Engineer: The target is a bacterial Fido domain-containing protein, and its site mixes aromatic and aliphatic side chains with several arginines. How does a helical minibinder of 67 residues cover such a greasy surface while accommodating those positive charges?

The target sequence is: MLISGAGHIPPPAERVLEKMEAFFRWYGAARGALHPVEFAARVHADFVNIHPFKDGNGRTARLIMNFELMRAGFPTVIVPVDARPDYYRNLDIAATQGDYLPFVMQIAELAQKSFAPYWALLGE

The starting binder is: PLEDLARVMASGLGTEETMFRYILVFFKFALEGDAKRAGLKGTGLSPAEIERRARETFDQLAAAHPD

Co-folded model of the target and the binder:
Amino acid sequence: MLISGAGHIPPPAERVLEKMEAFFRWYGAARGALHPVEFAARVHADFVNIHPFKDGNGRTARLIMNFELMRAGFPTVIVPVDARPDYYRNLDIAATQGDYLPFVMQIAELAQKSFAPYWALLGE
Amino acid sequence: PLEDLARVMASGLGTEETMFRYILVFFKFALEGDAKRAGLKGTGLSPAEIERRARETFDQLAAAHPD
Repeated sequence: MLISGAGHIPPPAERVLEKMEAFFRWYGAARGALHPVEFAARVHADFVNIHPFKDGNGRTARLIMNFELMRAGFPTVIVPVDARPDYYRNLDIAATQGDYLPFVMQIAELAQKSFAPYWALLGE
Repeated sequence: PLEDLARVMASGLGTEETMFRYILVFFKFALEGDAKRAGLKGTGLSPAEIERRARETFDQLAAAHPD
């Protein structure tokens, strides 16, 4: 039956929406519990790991991360071209090993360039 | 926010508008969560004001990431 054939497999949107629902539950619980820079970085990492789009996931994740940084009173972070290899590597470590620390540290270092007292806040 | 996100995902909008609509979903959710944690019934902001603030943030971010 053509309706049930391979060419009419429901788009992954329903699976993505389920993962996004779980993500928003985590988001609501983790906010206020994590340092804002760590939180924003993990929001980015988890969003891109859910991978809701065929492309543009990285750009969207960066926009969401920076939105969270601005909301918390931090400067926006730009990942320069020469830092992109480390950025991709660190996101892969988060996705495959569950180890967010390399990515969180990279984002913290980028934020530090624009906000001198950041290290005093990171220790909270 | 799930229904809004599903609409954005299904919309066929261009990349810039799609990204903005995702930012708007996150912005609304974050503000509602802050209000809930503070014991408030809502954000105290109109939908138009929420969108205006989200658009300002998006415009800044999109300019910094022209890709």

Analyst: In the starting model, binder helix 2 runs across the site, with helices 1 and 3 and the tail adding contacts. Every structure here is computed, and every outcome is a prediction resting on a modeled interface score, not a measurement.

Engineer: The first round is D34H. Binder D34, in helix 2, forms salt bridges with target R31 and R71. How does histidine compare?

Analyst: It is far inferior by the score, so the start remains the current lead. The variant cannot be placed reliably on the target. Histidine is mostly neutral, so the likely cost is the loss of a negative charge between those arginines.

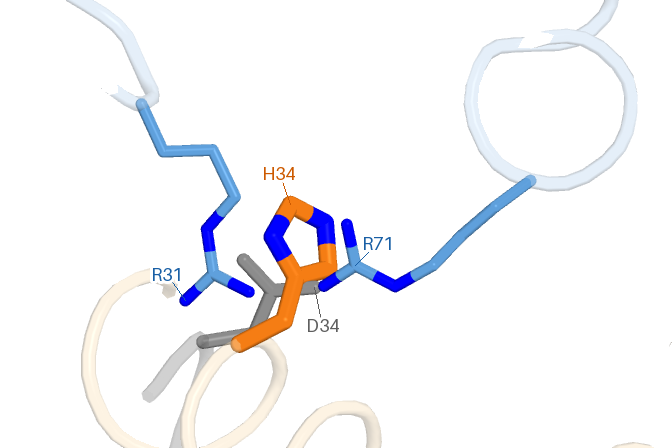
D34H overlaid on the earlier pose, with the old side chain gray, the new one orange and target R31 and R71 blue. In every panel, a dashed line is a polar contact in that particular model; the text goes by what most predictions agree on, which may be fewer bonds.

Engineer: What about G33L? This helix 2 glycine has no consistent partner on the target.

Analyst: The variant is superior by the score and becomes the current lead. L33 rests against target Y27, G28 and R31, while binder L2 gains contact with target M20. Leucine probably covers unused surface, and it may also steady the helix better than flexible glycine.

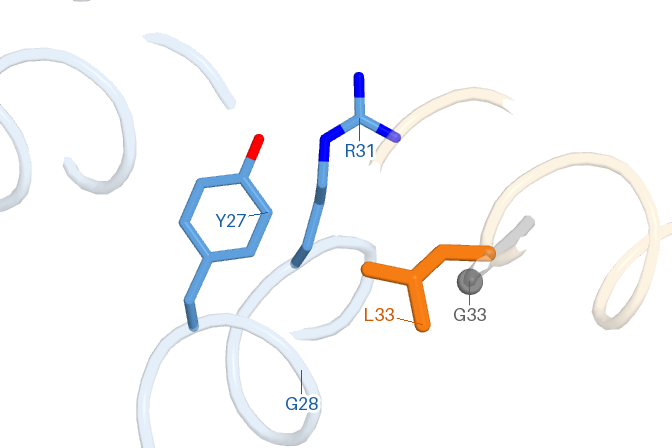
G33L beside target Y27, G28 and R31.

Engineer: Next is E16D, in helix 2. Binder E16 pairs with target R59 in the starting model but has no lasting contact in the current lead.

Analyst: By the score, it is inferior. D16 does form a salt bridge with target R59, while binder F29 loses touch with target G28. These contacts do not clearly explain the drop, and a new salt bridge evidently guarantees no gain.

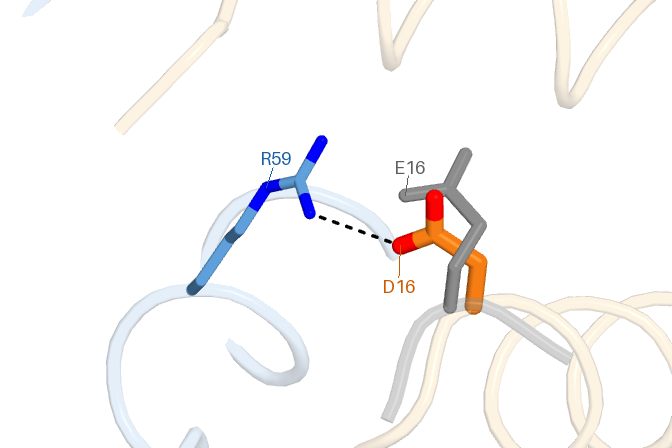
E16D beside target R59.

Engineer: In helix 3, binder L61 lies against target N66, F67 and M70. What does L61S do?

Analyst: It gives a design inferior to the current lead. S61 touches target L63 instead of the former partners. A small polar side chain presumably cannot replace leucine's cover over that largely nonpolar patch.

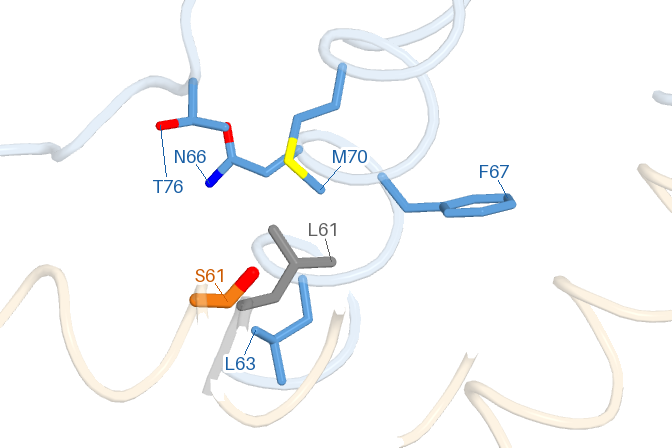
L61S with target L63, N66, F67, M70 and T76.

Engineer: And M9R, in helix 1, where the methionine meets target V16 and P52?

Analyst: The score is about level, and the edit is not kept. R9 contacts target A13 and V16 and hydrogen bonds to the backbone of P52, while binder Y22 loses some packing. Arginine's long hydrocarbon stem may stand in for methionine.

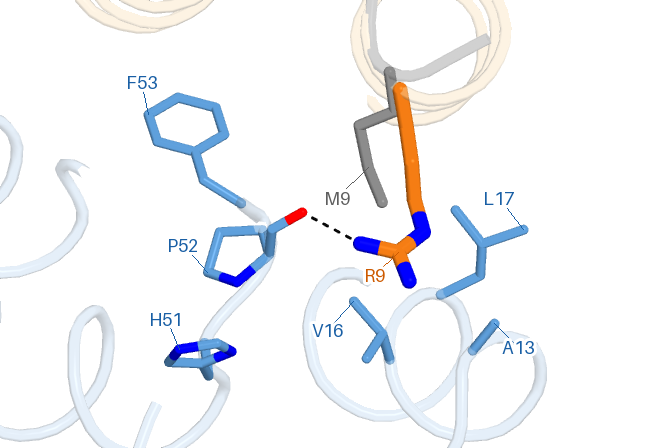
M9R with target residues including A13, V16 and P52.

Engineer: Binder R37, in helix 2, hydrogen bonds to the backbone of target R31 and touches G32. How does R37M fare?

Analyst: It is inferior by the score. M37 keeps no regular contact with the target, and the contacts of helix 1 rearrange. Methionine's side chain cannot donate that hydrogen bond, which may loosen this end of helix 2.

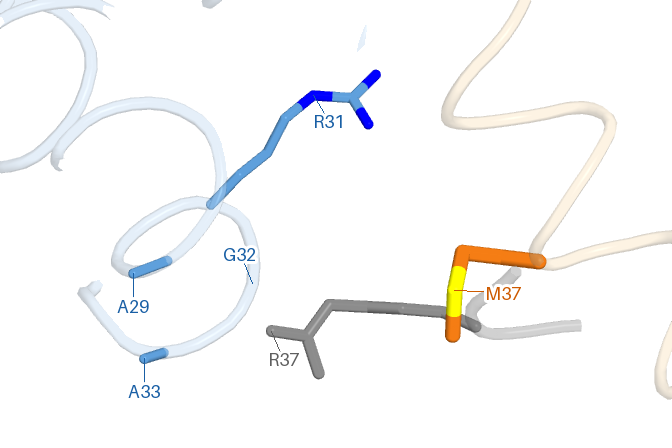
R37M with target A29, R31, G32 and A33.

Engineer: D34N returns to the binder aspartate that bridges target R31 and R71. What happens with an amide?

Analyst: The result is inferior to the current lead. The binder adopts a different pose, with N34 hydrogen bonding to the backbone of target M70. Asparagine keeps roughly the shape of aspartate, so this and the histidine result both point to charge as the useful property.

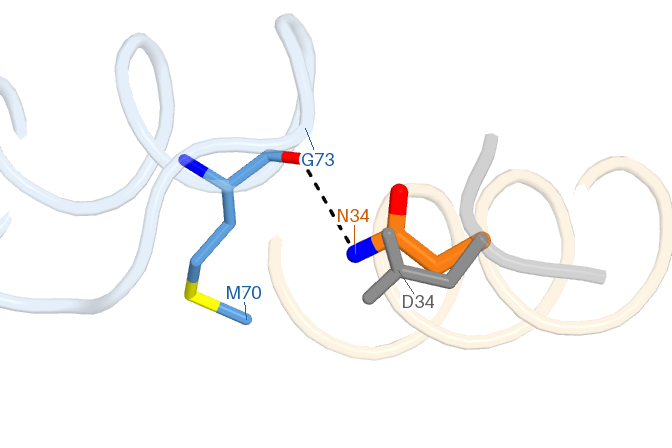
D34N with target M70 and G73, the old binder overlaid on the new pose.

Engineer: E16F puts an aromatic ring in place of the binder glutamate, which lacks a regular partner. What follows?

Analyst: The score rates it far inferior. No dependable pose emerges, so there are no new contacts to interpret. A bulky nonpolar ring may be poorly suited to the surroundings of target R59.

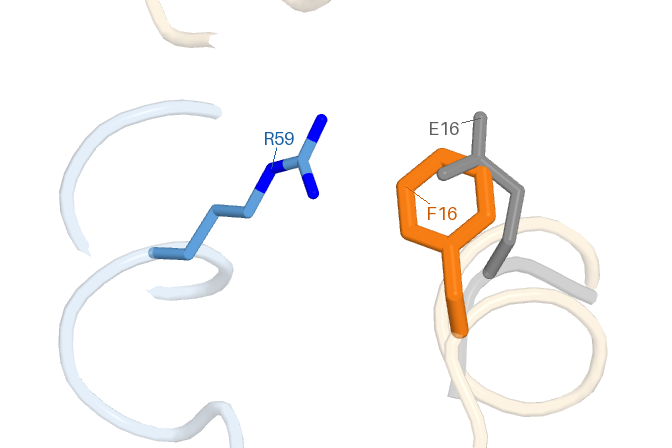
E16F beside target R59.

Engineer: And E16W, replacing that same unpaired glutamate?

Analyst: It too is far inferior, again without a trustworthy pose. Glutamate outranks aspartate and both aromatics, which suggests that its charge and length matter together, although direct contacts do not show why.

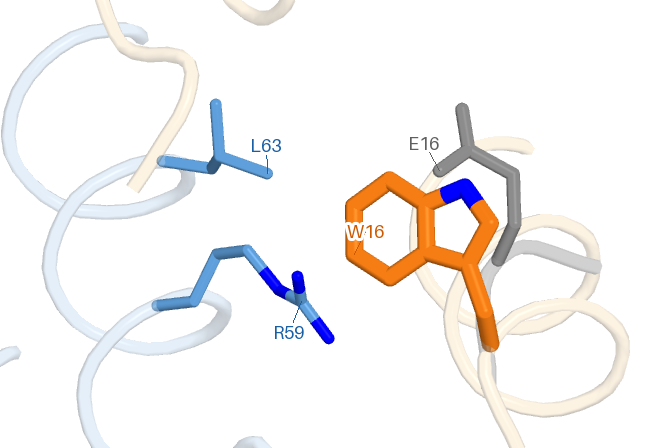
E16W with target R59 and L63.

Engineer: Binder F27, in helix 2, leans on target F67. Does F27W change anything?

Analyst: The score is essentially unchanged, and F27 stays. W27 still meets target F67, while binder Y22 and F29 shed some contacts. There seems to be room for the larger ring, but it finds no additional partner.

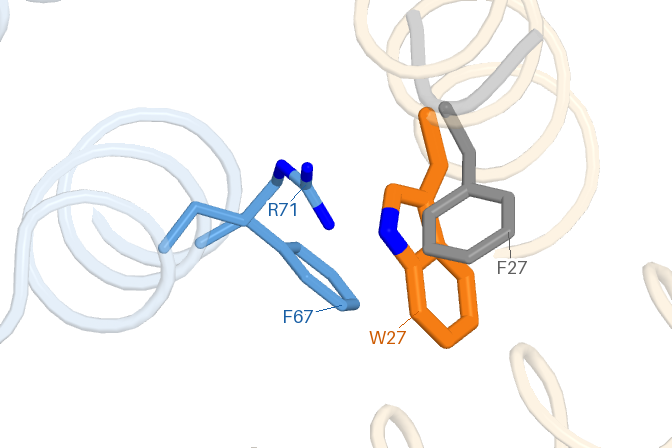
F27W with target F67 and R71.

Engineer: The next round is L31P. This helix 2 leucine only grazes target R71.

Analyst: The variant is far inferior by the score, and its placement is uncertain. Proline lacks the backbone hydrogen needed for helical hydrogen bonding, so it probably distorts the helix that carries much of the interface.

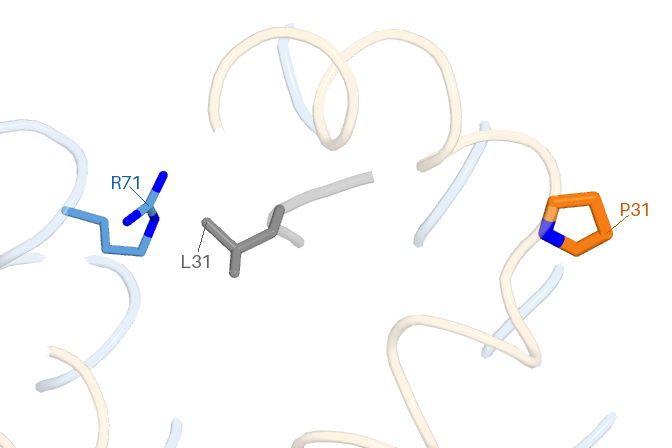
L31P overlaid on the earlier pose, beside target R71.

Engineer: What of A30G? Binder A30, also in helix 2, touches target F67 and makes a backbone hydrogen bond to target R31.

Analyst: It roughly ties with the current lead and is not carried forward. G30 keeps the hydrogen bond but loses target F67, which binder F26 now reaches. The alanine methyl group appears dispensable.

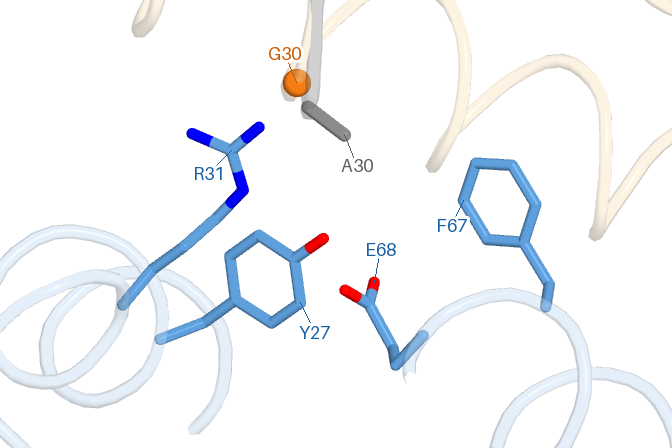
A30G with target Y27, R31, F67 and E68.

Engineer: Binder F26, midway along helix 2, sits among target F23, F24, Y27 and I64. How does F26R rank?

Analyst: Far inferior by the score, with no convincing arrangement of the complex. The likely reason is that it removes a well-fitted ring and forces a charge into a hydrophobic pocket, where shedding water is costly.

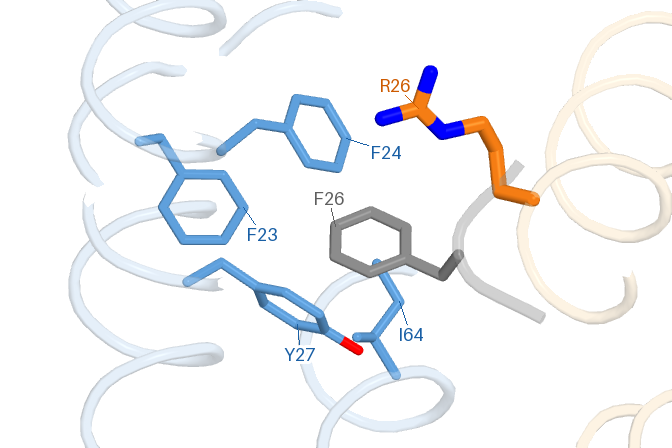
F26R overlaid on the earlier pose, with target F23, F24, Y27 and I64.

Engineer: In the binder's tail loop, H65 hydrogen bonds to target T76 and contacts I78. What does H65D give?

Analyst: A design superior by the score, so the current lead is now G33L+H65D. D65 stays against target I78, forms a salt bridge with R62 and makes a backbone hydrogen bond to R59. Binder F58 also gains target L63. An acid plausibly complements this arginine-rich edge better than histidine does.

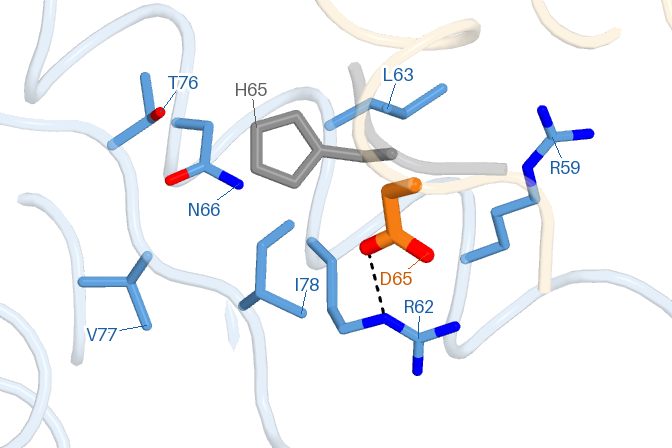
H65D with target residues including R59, R62, T76 and I78.

Engineer: In this lead, binder A30 rests on target F67. What about A30Q?

Analyst: It is far inferior to the current lead. The pose shifts, Q30 only brushes target R31, and helix 1 trades some of its contacts. Since glycine is tolerated here, the position probably lies too close to the target for a long polar side chain.

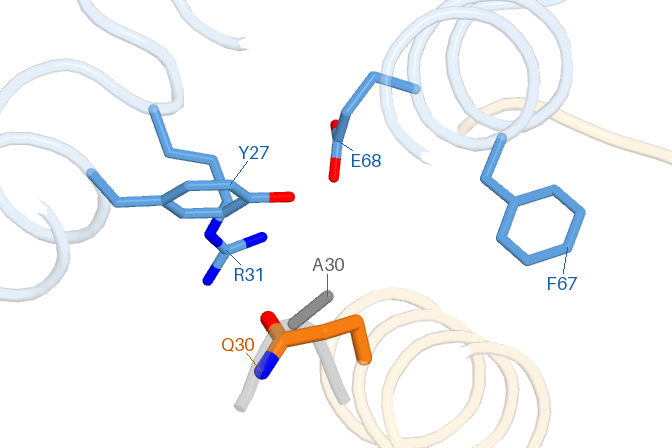
A30Q with target Y27, R31, F67 and E68.

Engineer: F29Y adds a hydroxyl to a helix 2 ring that contacts target F24, Y27 and G28. Where does it land?

Analyst: It comes out inferior by the score. Y29 retains target F24 and Y27 but loses G28, and binder P1 parts from target F24. The hydroxyl may be awkward to accommodate without a hydrogen bond partner, though the contacts leave that open.

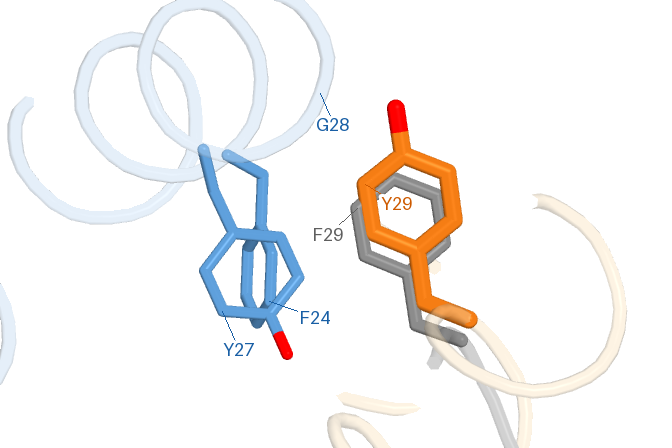
F29Y with target F24, Y27 and G28.

Engineer: Binder Y22, in helix 2, lies against target F47 and F53. How does Y22T compare?

Analyst: It is far superior by the score and joins the current lead. T22 keeps target F47 and F53 and adds T60, while binder L5, V8 and M9 all gain contact with target F53. Removing the bulky ring probably lets helix 1 close around that phenylalanine, so a smaller residue can improve its neighbors' packing.

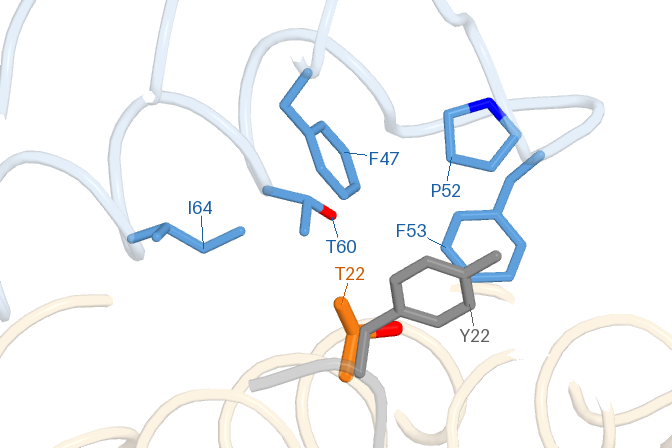
Y22T with target F47, P52, F53, T60 and I64.

Engineer: Binder F29 now touches target F24 and Y27. What does F29M do?

Analyst: It scores about the same, and F29 is retained. M29 reaches the same partners, although binder L33 loses target G28. Taken with the tyrosine result, this suggests that the position needs a nonpolar side chain more than an aromatic one.

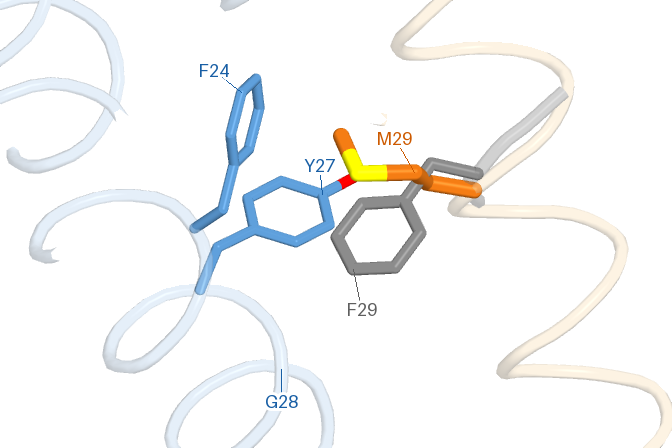
F29M with target F24, Y27 and G28.

Engineer: And L31M, at the binder leucine that skims target R71?

Analyst: It is on a par with the current lead, which stands. M31 has equally little contact with target R71. Methionine and leucine both suit a helix, as proline does not, so this position's role is probably structural.

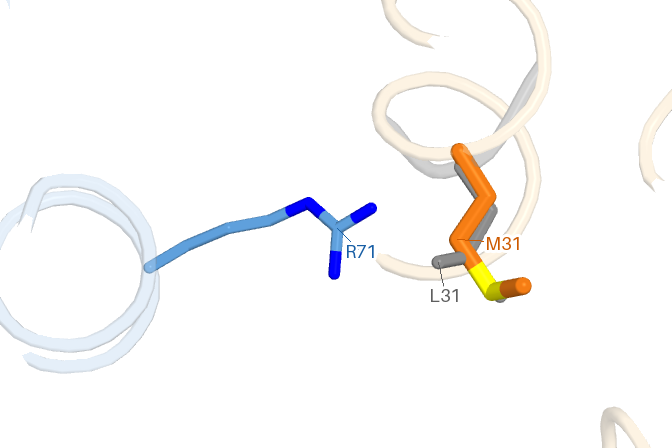
L31M beside target R71.

Engineer: Which design is best overall?

Analyst: The one carrying Y22T+G33L+H65D. It is far superior to the start by the score, and its interface is predicted with confidence.

Its sequence is: PLEDLARVMASGLGTEETMFRTILVFFKFALELDAKRAGLKGTGLSPAEIERRARETFDQLAAADPD

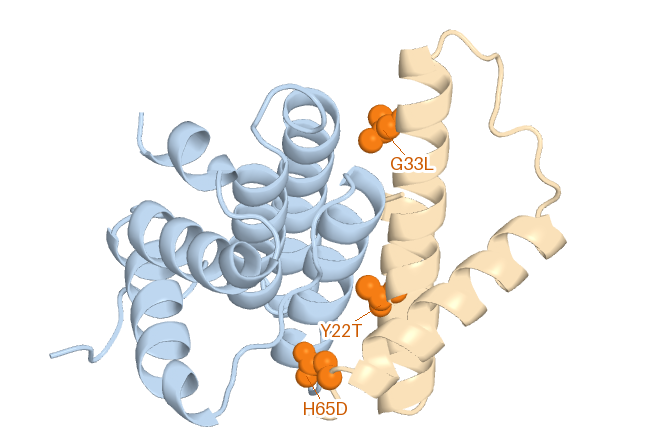
The whole final complex, with the target pale blue, the binder pale orange and side chains that differ from the start as orange spheres.

Engineer: So what does this target want from a binder?

Analyst: The predictions favor a nonpolar center with acids at its edges. Binder F26 fills the pocket around target F23, F24, Y27 and I64, supported by phenylalanine or methionine at binder position 29 and leucine at 33. Binder L61 covers target F67 and M70. At the edges, binder D34 pairs with target R31 and R71, and binder D65 with target R62.

They also favor small side chains at particular binder positions: threonine at 22, which seems to let helix 1 reach target F53, and alanine or glycine at 30. Binder E16 and R37 are best kept, although their final contacts do not explain why, while positions 9 and 27 accept arginine and tryptophan respectively without gain. The changes to avoid in the binder are neutralizing 34, putting arginine at 26, placing aromatics at 16, introducing polar groups at 29, 30 or 61, and interrupting helix 2 with proline.